# Supplementary Note: Side-Chain Swaps at the Interface of an Antibody Fv and a Rap1a Immunity Protein Domain

## The chemical problem

The target was a Rap1a immunity protein domain-containing protein from Alphaproteobacteria. Its binding site was mostly helical and chemically mixed: aromatic and greasy side chains lay among several acidic ones, with a basic residue in a loop at one edge. A binder therefore had to bury greasy surface while answering charges of both signs. All structures and effects described here came from computation, and none has been tested at the bench.

Target sequence: MAALAMTSASAASATNLNAGYVLDKMNNDQMVSYVSGVVEGLAYARFLKDRPSEDGMNCFYGWYDKLDKQGWTKMEAWFRRHEDKPVGVLLHVLIKKECGE

Starting design, an antibody Fv: VH: EVHLLESGGNLVQPGGSLRLSCAASGFTFRLYAMSWVRQAPGKGLEWVSGVGGLIGLTDYADAVKGRFTITRDNSKNTLYLQMNSLRAEDTAIYYCAKMLFFLFLGWFKSWGQGTLVTVSS VL: DIQMTQSPSSLSASVGDRVTITCQASQDIYNWLAWYQQKPGKAPELRIYDASYLQTGVPSRFSGSGSGTDFTFTISSLQPEDIATYYCQQYASLPLTFGPGTKVDIK

Predicted complex (target, then binder):
Amino acid sequence: MAALAMTSASAASATNLNAGYVLDKMNNDQMVSYVSGVVEGLAYARFLKDRPSEDGMNCFYGWYDKLDKQGWTKMEAWFRRHEDKPVGVLLHVLIKKECGE
Amino acid sequence: EVHLLESGGNLVQPGGSLRLSCAASGFTFRLYAMSWVRQAPGKGLEWVSGVGGLIGLTDYADAVKGRFTITRDNSKNTLYLQMNSLRAEDTAIYYCAKMLFFLFLGWFKSWGQGTLVTVSS
Amino acid sequence: DIQMTQSPSSLSASVGDRVTITCQASQDIYNWLAWYQQKPGKAPELRIYDASYLQTGVPSRFSGSGSGTDFTFTISSLQPEDIATYYCQQYASLPLTFGPGTKVDIK
Repeated sequence: MAALAMTSASAASATNLNAGYVLDKMNNDQMVSYVSGVVEGLAYARFLKDRPSEDGMNCFYGWYDKLDKQGWTKMEAWFRRHEDKPVGVLLHVLIKKECGE
Repeated sequence: EVHLLESGGNLVQPGGSLRLSCAASGFTFRLYAMSWVRQAPGKGLEWVSGVGGLIGLTDYADAVKGRFTITRDNSKNTLYLQMNSLRAEDTAIYYCAKMLFFLFLGWFKSWGQGTLVTVSS
Repeated sequence: DIQMTQSPSSLSASVGDRVTITCQASQDIYNWLAWYQQKPGKAPELRIYDASYLQTGVPSRFSGSGSGTDFTFTISSLQPEDIATYYCQQYASLPLTFGPGTKVDIK
């Protein structure tokens, strides 16, 4: 018998924390926590750019609130189309379309 | 417009318990960090506890750690402070405050009117 | 914990006077400092954040400056409605801490 144990390289290659990983390897709590952290970081960066105006940051929060109320379907579809991309890049594209630069 | 309304302040004896509530409206409650801040009569302001938006992590001032528990109910837009093993030094007006960000490491953007807790034998 | 001090503890000034309050932190807090106004019997109200940025709607006679450990709050021309106690607050680290307050009265 020459059936050597093939190490599953696909599981090890999941060190690439991309949109496909979030959809396929995270449970709901992990995905919610990860996306929320990225959105918070983007919202804070927008506030630093715009202060004393809060309009940009509040638009980011409003976008996130809509996403949550709609069951995340649009985000998940977007991630599925671009599974190799980083989550921050993909979230930024969606938020930029809603809230501008 | 942001509105925060505290309730549940009362006169209690040392060792007693109280639960404070803060009803929130005018903003998307679950997204913002919230804090309790207290002020003893004739004294300054003291941060008591905070809870994050979204992730919901909590922390406490040393003076209340182990005795007080902060919680939030996002379905009711309500913040709570469970206060156990109350001491005379816990006597204060307790304010509910909204933070600007998901994390409670920041400033207090909006404040309620406060609710008075008196701990006296 | 980061300790905050304020000077003076109280002051009296005339309408139209320039008022200056200082706040010192026990360690470097960058610009992570806020100022609050508390009128008697009322909740505190945010006036300044990030050391020098005015909260929306705050009159331009209020200003803040400083970084690191030494911070200043200024009212360029004191008005009757500015009678209050003023507190600084750091948010560089938990626990969040306040200065002891500066009481401002009109002569």

Residues are numbered sequentially along each chain shown. H: and L: mark the binder's heavy and light chains; all other residues named are the target's. In the starting design, H:Arg30 paired with Asp65 and Asp68, H:Lys109 with Glu54, and L:Asp50 with Arg51. Greasy and aromatic residues of loops H1, H2 and H3 covered Tyr44, Phe47, Met57, Tyr61 and Tyr64.

## Heavy-chain loops and the light-chain edge

The first mutant, H:p.Leu31Gly/H:p.Leu54Met/H:p.Phe101Asp/H:p.Leu103Tyr, was predicted to be a far weaker binder than the best design so far, here the starting design. Originally, H:Leu31 lay against Tyr61 and Asp65, H:Leu54 against Tyr64, H:Phe101 against Tyr44, Phe47 and Met57, and H:Leu103 against Glu40. The model could not place the mutant reliably. One likely contributor was the negative charge that H:Asp101 would bring to a largely greasy pocket. The starting design was kept.

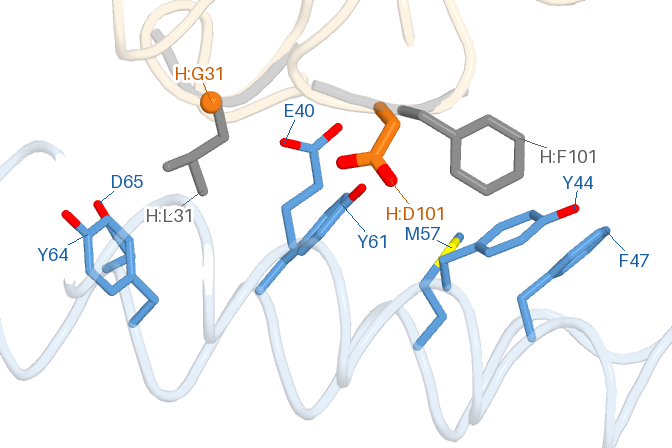
Close-up of H:p.Phe101Asp and H:p.Leu31Gly, laid onto the earlier design's pose, with old side chains in gray, new ones in orange and target residues, including Tyr44, Phe47, Met57 and Tyr61, in blue. The close-ups each come from a single predicted structure, whose polar contacts are dashed; the discussion ignores those that don't recur across predictions.

In the H:p.Tyr32Thr/L:p.Asp50Arg/L:p.Tyr53Leu/L:p.Thr56Asn mutant, the bond with the target was predicted to be far weaker than in the best design so far. H:Tyr32 had hydrogen-bonded to Asn58 and stacked against Tyr61; in loop L2, L:Asp50 had paired with Arg51, L:Tyr53 had rested on the same arginine, and L:Thr56 had only grazed Pro52. No trustworthy placement emerged for the new residues. L:Arg50 probably repelled Arg51, since both are positive. The starting design stayed in place.

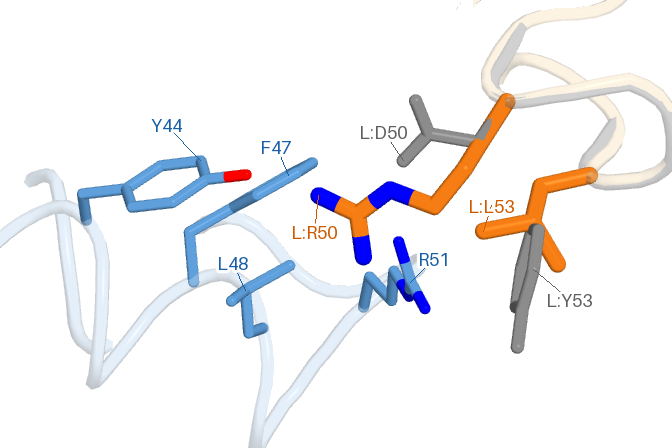
Close-up of L:p.Asp50Arg and L:p.Tyr53Leu, laid onto the earlier design's pose, with target residues Tyr44, Phe47, Leu48 and Arg51.

In the H:p.Arg30Asn/H:p.Tyr32Arg/H:p.Phe102Leu/L:p.Tyr49Ser mutant, the binder's hold on the target was predicted to be weaker. Before the swaps, H:Arg30 paired with Asp65 and Asp68, H:Tyr32 held Asn58 and Tyr61, H:Phe102 covered Val39, Glu40 and Tyr61, and L:Tyr49 covered Phe47. The new contacts could not be modelled with confidence. Uncharged H:Asn30 cannot form a salt bridge, which may have cost binding. The mutant was set aside.

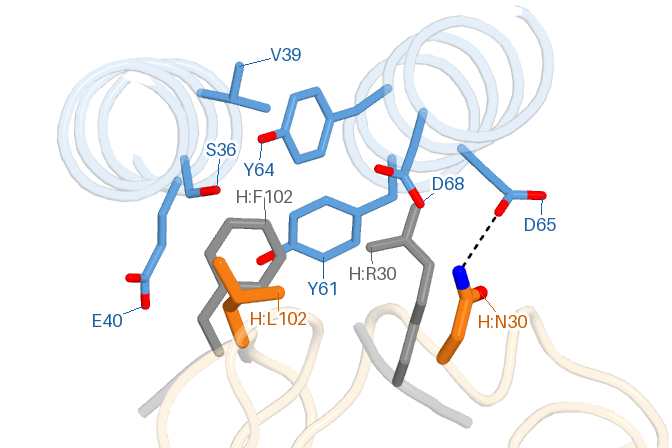
Close-up of H:p.Phe102Leu and H:p.Arg30Asn, with target residues including Val39, Glu40, Tyr61, Asp65 and Asp68.

## Around the tip of loop H1

H:p.Leu31Ser was checked in silico as a single swap, and looked like a binder downgrade against the starting design. H:Leu31 had packed against Tyr61 and Asp65, whereas the position of H:Ser31 could not be predicted reliably. Serine is smaller and more polar, so lost greasy contact is a reasonable inference in this setting. With nothing else altered, the predicted loss belonged to this swap. Leucine was retained.

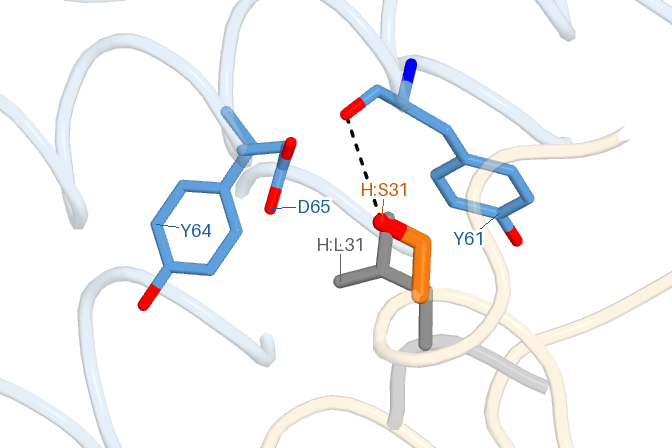
Close-up of H:p.Leu31Ser, with target residues Tyr61, Tyr64 and Asp65.

H:p.Leu31Ile/H:p.Leu54Asp/H:p.Phe101Leu/L:p.Asn31Asp was likely a setback, according to the predictions. The three heavy-chain positions had covered Tyr61 and Asp65, Tyr64, and the Tyr44, Phe47 and Met57 pocket, respectively; L:Asn31 had made no steady contact. The mutant's own interface remained unresolved. H:Asp54 would have put a charge where a greasy side chain had met Tyr64, a plausible cost among four simultaneous swaps. The starting design still led.

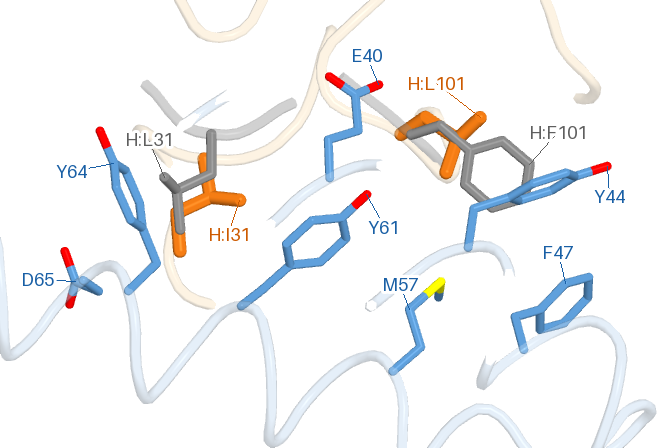
Close-up of H:p.Phe101Leu and H:p.Leu31Ile, with target residues including Tyr44, Phe47, Met57, Tyr61 and Asp65.

Here is what H:p.Thr28Val/H:p.Leu31Tyr/L:p.Asp50Asn/L:p.Tyr53Arg did to this binder in the model: it lowered predicted affinity by a large margin. H:Thr28 had just reached Asp65, and H:Leu31 had packed on Tyr61 and Asp65. L:Asp50 and L:Tyr53 had both engaged Arg51. The mutant's pose was too uncertain to read. The light-chain swaps removed a negative charge and added a positive one near Arg51, which probably hurt. None of the four was carried forward.

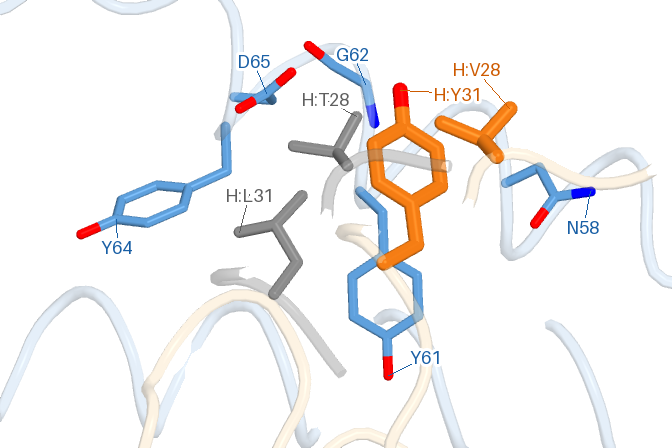
Close-up of H:p.Leu31Tyr and H:p.Thr28Val, with target residues Asn58, Tyr61, Gly62, Tyr64 and Asp65.

The H:p.Thr28Ile/H:p.Tyr32Phe/H:p.Leu54Phe/L:p.Thr56Asn mutant was predicted to be about the same as the best design so far in binding. H:Ile28 gained a firmer contact with Asp65. H:Phe32 kept Tyr61 but lost the hydrogen bond to Asn58. H:Phe54 kept Tyr64 and added Val32 and Ser36, while L:Asn56, like the threonine before it, only grazed Pro52. The added greasy contact may have offset the lost hydrogen bond. The starting design was kept.

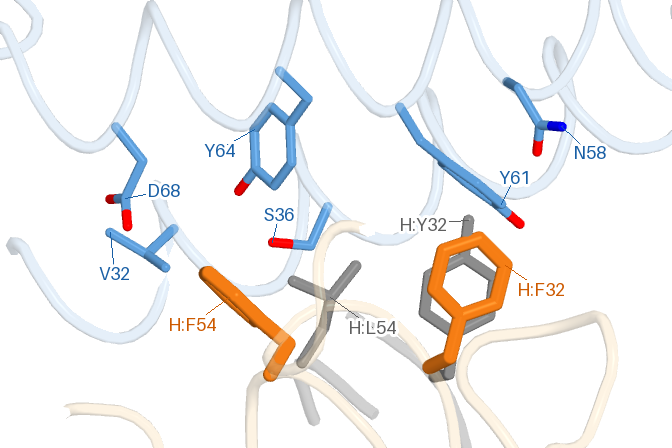
Close-up of H:p.Leu54Phe and H:p.Tyr32Phe, with target residues including Val32, Ser36, Asn58, Tyr61 and Tyr64.

## Loops H1 and H3 across the helices

In the H:p.Leu31Ser/H:p.Tyr32Phe/H:p.Phe101Gly/H:p.Leu103Arg mutant, the bond with the target was predicted to be stronger than in the best design so far. The binder's pose shifted. H:Ser31 kept Tyr61 but lost Asp65; H:Phe32 gave up Asn58 and covered Met57 as well as Tyr61. H:Gly101 retained only a glancing contact with Tyr44. H:Arg103, where leucine had packed on Glu40, now formed a salt bridge with it, and this pairing of opposite charges probably helped. Elsewhere, H:Leu54 reached Val39 and Glu40, while H:Arg30 gave up Asp68 and hydrogen-bonded to the backbone of Tyr64. H:Leu100 lost Phe47. All four swaps were carried forward, although their separate effects remained unknown.

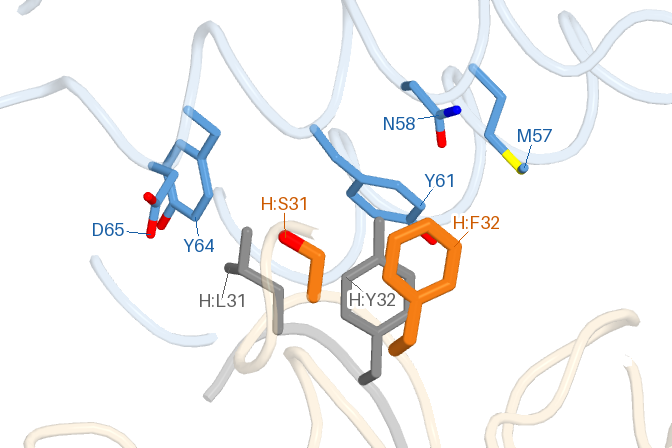
Close-up of H:p.Tyr32Phe and H:p.Leu31Ser, with target residues Met57, Asn58, Tyr61, Tyr64 and Asp65.

In the H:p.Phe104Leu mutant, a single swap in loop H3, the binder's hold on the target was predicted to be stronger. Neither the phenylalanine nor the leucine made a steady contact with the target, so the contacts do not explain the gain. An indirect effect within the loop is possible, but nothing showed it. H:Leu104 joined the best design so far.

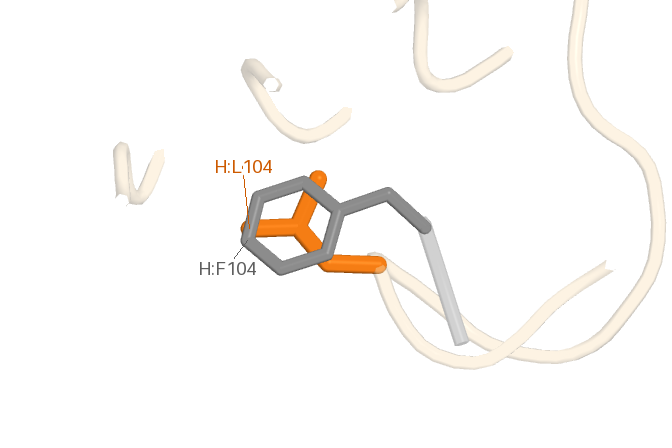
Close-up of H:p.Phe104Leu, with no target residue near enough to be drawn.

## Loop H2 and its neighbours

H:p.Gly53Leu/H:p.Leu54Gln/H:p.Arg103Ala/H:p.Lys109His was checked in silico, and looked like a binder downgrade. H:Leu53 packed on Glu40, which the glycine had only grazed. H:Gln54 traded Val39, Glu40, Tyr61 and Tyr64 for Ser33. H:Ala103 replaced a salt bridge to Glu40 with a backbone hydrogen bond, and H:His109 replaced the one to Glu54 with a hydrogen bond. H:Ile55 also lost its contacts with Glu40, and H:Leu100 lost Glu54, while H:Phe102 gained Gly41. Weaker charge pairing probably contributed. The previous best was retained.

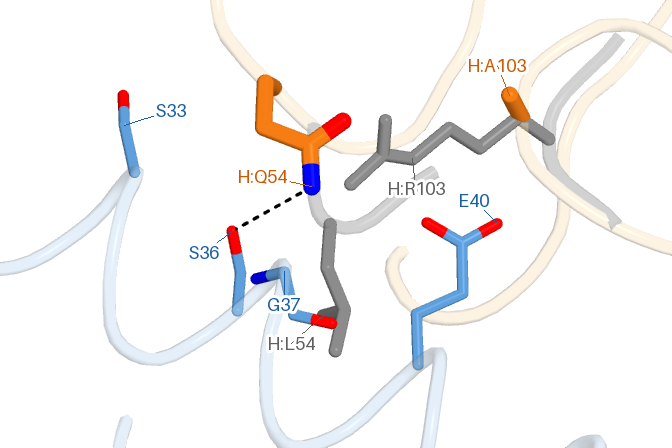
Close-up of H:p.Leu54Gln and H:p.Arg103Ala, with the old binder laid onto the new pose and target residues Ser33, Ser36, Gly37 and Glu40.

H:p.Thr28Ala/H:p.Leu54Tyr/H:p.Gly101Arg/H:p.Phe102Gly was likely a large setback, by prediction. H:Thr28 had touched Asp65, H:Leu54 had spanned Val39, Glu40, Tyr61 and Tyr64, and H:Phe102 had lain on Glu40 and Tyr44; H:Gly101 had merely brushed Tyr44. The model did not settle on a dependable arrangement for the replacements. H:Gly102 has no side chain with which to replace the aromatic contact, a probable part of the loss. The mutant was not adopted.

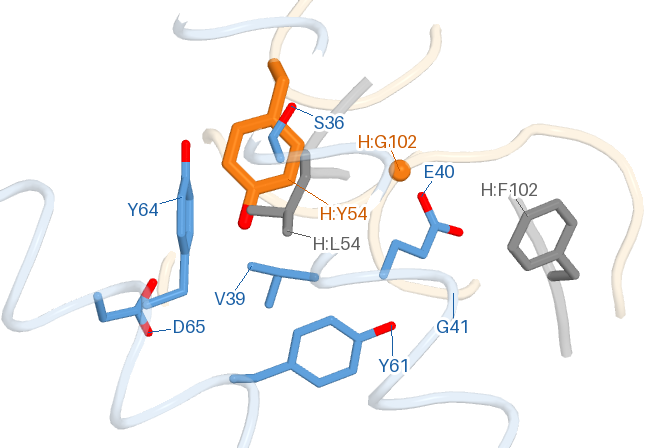
Close-up of H:p.Leu54Tyr and H:p.Phe102Gly, with target residues including Val39, Glu40, Gly41, Tyr61 and Tyr64.

Here is what H:p.Ser31Arg/H:p.Phe32Thr/H:p.Leu54Tyr/L:p.Tyr53His did to this binder in the model: it lowered predicted affinity sharply. H:Arg31 kept Tyr61 and gained a salt bridge with Asp65, and L:His53 preserved both the packing and the hydrogen bond to Arg51. H:Thr32, however, lost Met57 and Tyr61, and H:Tyr54 kept Tyr61 and Tyr64 but not Val39 or Glu40. H:Thr28 lost Asp65 and H:Ile55 lost Glu40, while H:Leu100 gained Phe47. Replacing aromatic H:Phe32 with small, polar threonine probably outweighed the new salt bridge. The best design so far was unchanged.

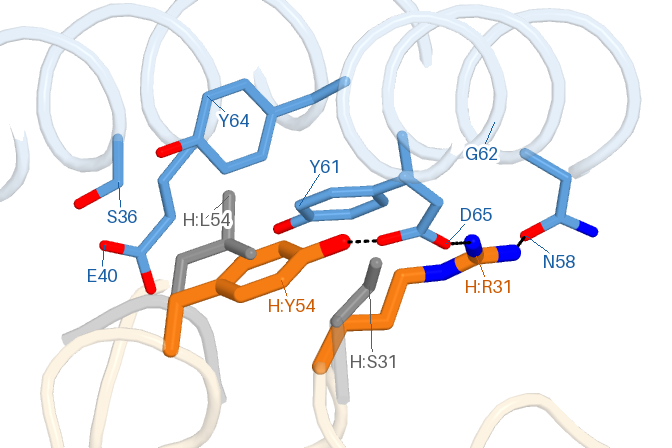
Close-up of H:p.Leu54Tyr and H:p.Ser31Arg, with target residues including Glu40, Asn58, Tyr61, Tyr64 and Asp65.

## The loops in combination

The H:p.Ser31Leu/H:p.Phe32Tyr/H:p.Gly101Phe/L:p.Leu96Tyr mutant was predicted to be a weaker binder than the best design so far. Its three heavy-chain swaps restored starting residues, and the pose shifted. H:Leu31 regained Asp65, H:Tyr32 regained Asn58 but lost Met57, and H:Phe101 again covered Tyr44, Phe47 and Met57. H:Leu100 gained Phe47, and H:Phe102 gained Tyr61. In exchange, H:Leu54 lost Val39 and Glu40, and H:Thr28 lost Asp65. L:Tyr96, like the leucine before it, made no steady contact. These mixed changes do not clearly explain the result. The swaps were dropped.

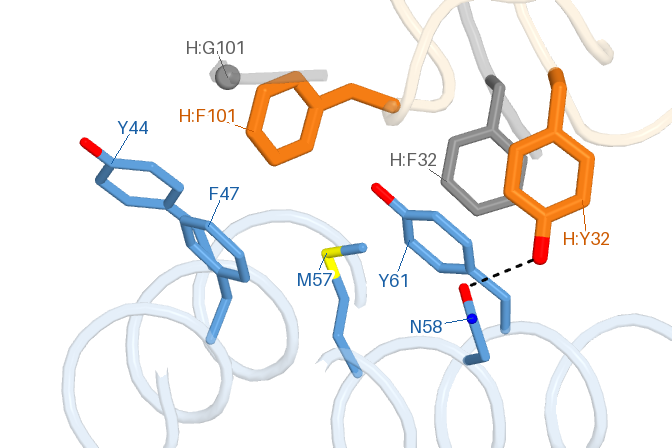
Close-up of H:p.Phe32Tyr and H:p.Gly101Phe, with target residues Tyr44, Phe47, Met57, Asn58 and Tyr61.

In the H:p.Leu57Ile/H:p.Phe102Tyr/L:p.Tyr30Ser/L:p.Asn31Asp mutant, the bond with the target was predicted to be stronger than in the best design so far. H:Tyr102 kept the phenylalanine's contacts with Glu40 and Tyr44, and may have suited this mixed surface by being aromatic yet more polar. The other three positions touched nothing steadily before or after. H:Ile55 lost its backbone hydrogen bond to Glu40, so the contacts alone do not account for the gain. All four swaps were carried forward together.

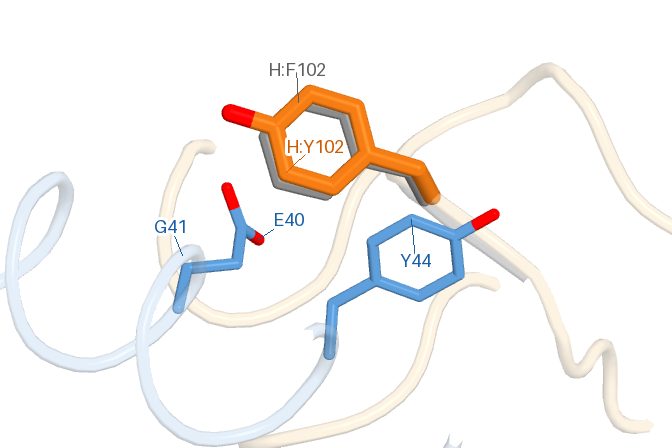
Close-up of H:p.Phe102Tyr, with target residues Glu40, Gly41 and Tyr44.

In the H:p.Ser31Phe/H:p.Leu54Lys/H:p.Ile55Glu/H:p.Arg103Asn mutant, the binder's hold on the target was predicted to be far weaker. H:Ser31 had touched Tyr61, H:Leu54 had covered Val39, Glu40, Tyr61 and Tyr64, H:Ile55 had packed on Ser36, Gly37 and Glu40, and H:Arg103 had paired with Glu40. The mutant's contacts could not be assigned with any certainty. H:Glu55 would probably have repelled Glu40, as both are negative. The preceding best design remained in place.

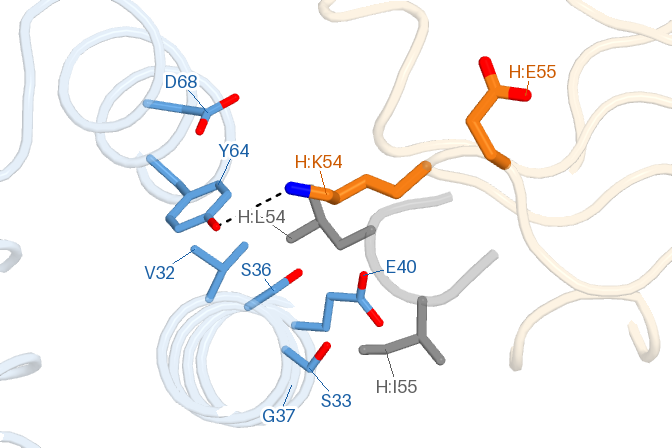
Close-up of H:p.Leu54Lys and H:p.Ile55Glu, with target residues including Ser36, Gly37, Glu40, Tyr64 and Asp68.

The overall best was therefore the mutant that introduced H:Ile57, H:Tyr102, L:Ser30 and L:Asp31 on top of the earlier gains. It was predicted to bind far better than the starting design.

Final design: VH: EVHLLESGGNLVQPGGSLRLSCAASGFTFRSFAMSWVRQAPGKGLEWVSGVGGLIGITDYADAVKGRFTITRDNSKNTLYLQMNSLRAEDTAIYYCAKMLGYRLLGWFKSWGQGTLVTVSS VL: DIQMTQSPSSLSASVGDRVTITCQASQDISDWLAWYQQKPGKAPELRIYDASYLQTGVPSRFSGSGSGTDFTFTISSLQPEDIATYYCQQYASLPLTFGPGTKVDIK

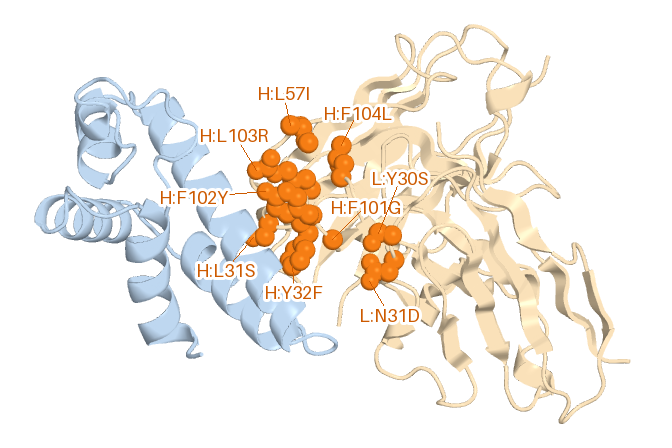
The whole final complex, with the target in pale blue, the binder in pale orange and the side chains that differ from the start shown as orange spheres.

## What this target wants from a binder

The predictions favored matched charges around a greasy, aromatic core. In the final model, H:Arg30 met Asp65, H:Arg103 met Glu40, H:Lys109 met Glu54 and L:Asp50 met Arg51. Every mutant that removed one of these charges was predicted to be weaker, though always alongside other swaps.

Between those pairs, the predictions favored an aromatic residue at H:32 over Met57 and Tyr61, and a greasy one at H:54 over Val39, Tyr61 and Tyr64. Phenylalanine at H:54 was tolerated in one mutant; polar, charged or tyrosine replacements appeared only in weaker ones. H:102 favored an aromatic residue, and tyrosine was present in the best design. H:Ile55, L:Tyr49 and L:Tyr53 completed the surface, but their individual worth was not isolated.

Context mattered at H:31: serine alone was unfavorable at the start, yet belonged to the improved combination. Glycine at H:101 likewise came as part of that set. Leucine at H:104 was favored on its own, for reasons the contacts did not reveal.

The designs to avoid, on these predictions, would place acid beside Glu40, base beside Arg51, charge in the greasy core, or a small polar residue at H:32. New contacts alone were no guarantee: one mutant gained a salt bridge to Asp65 and was still predicted to be far weaker.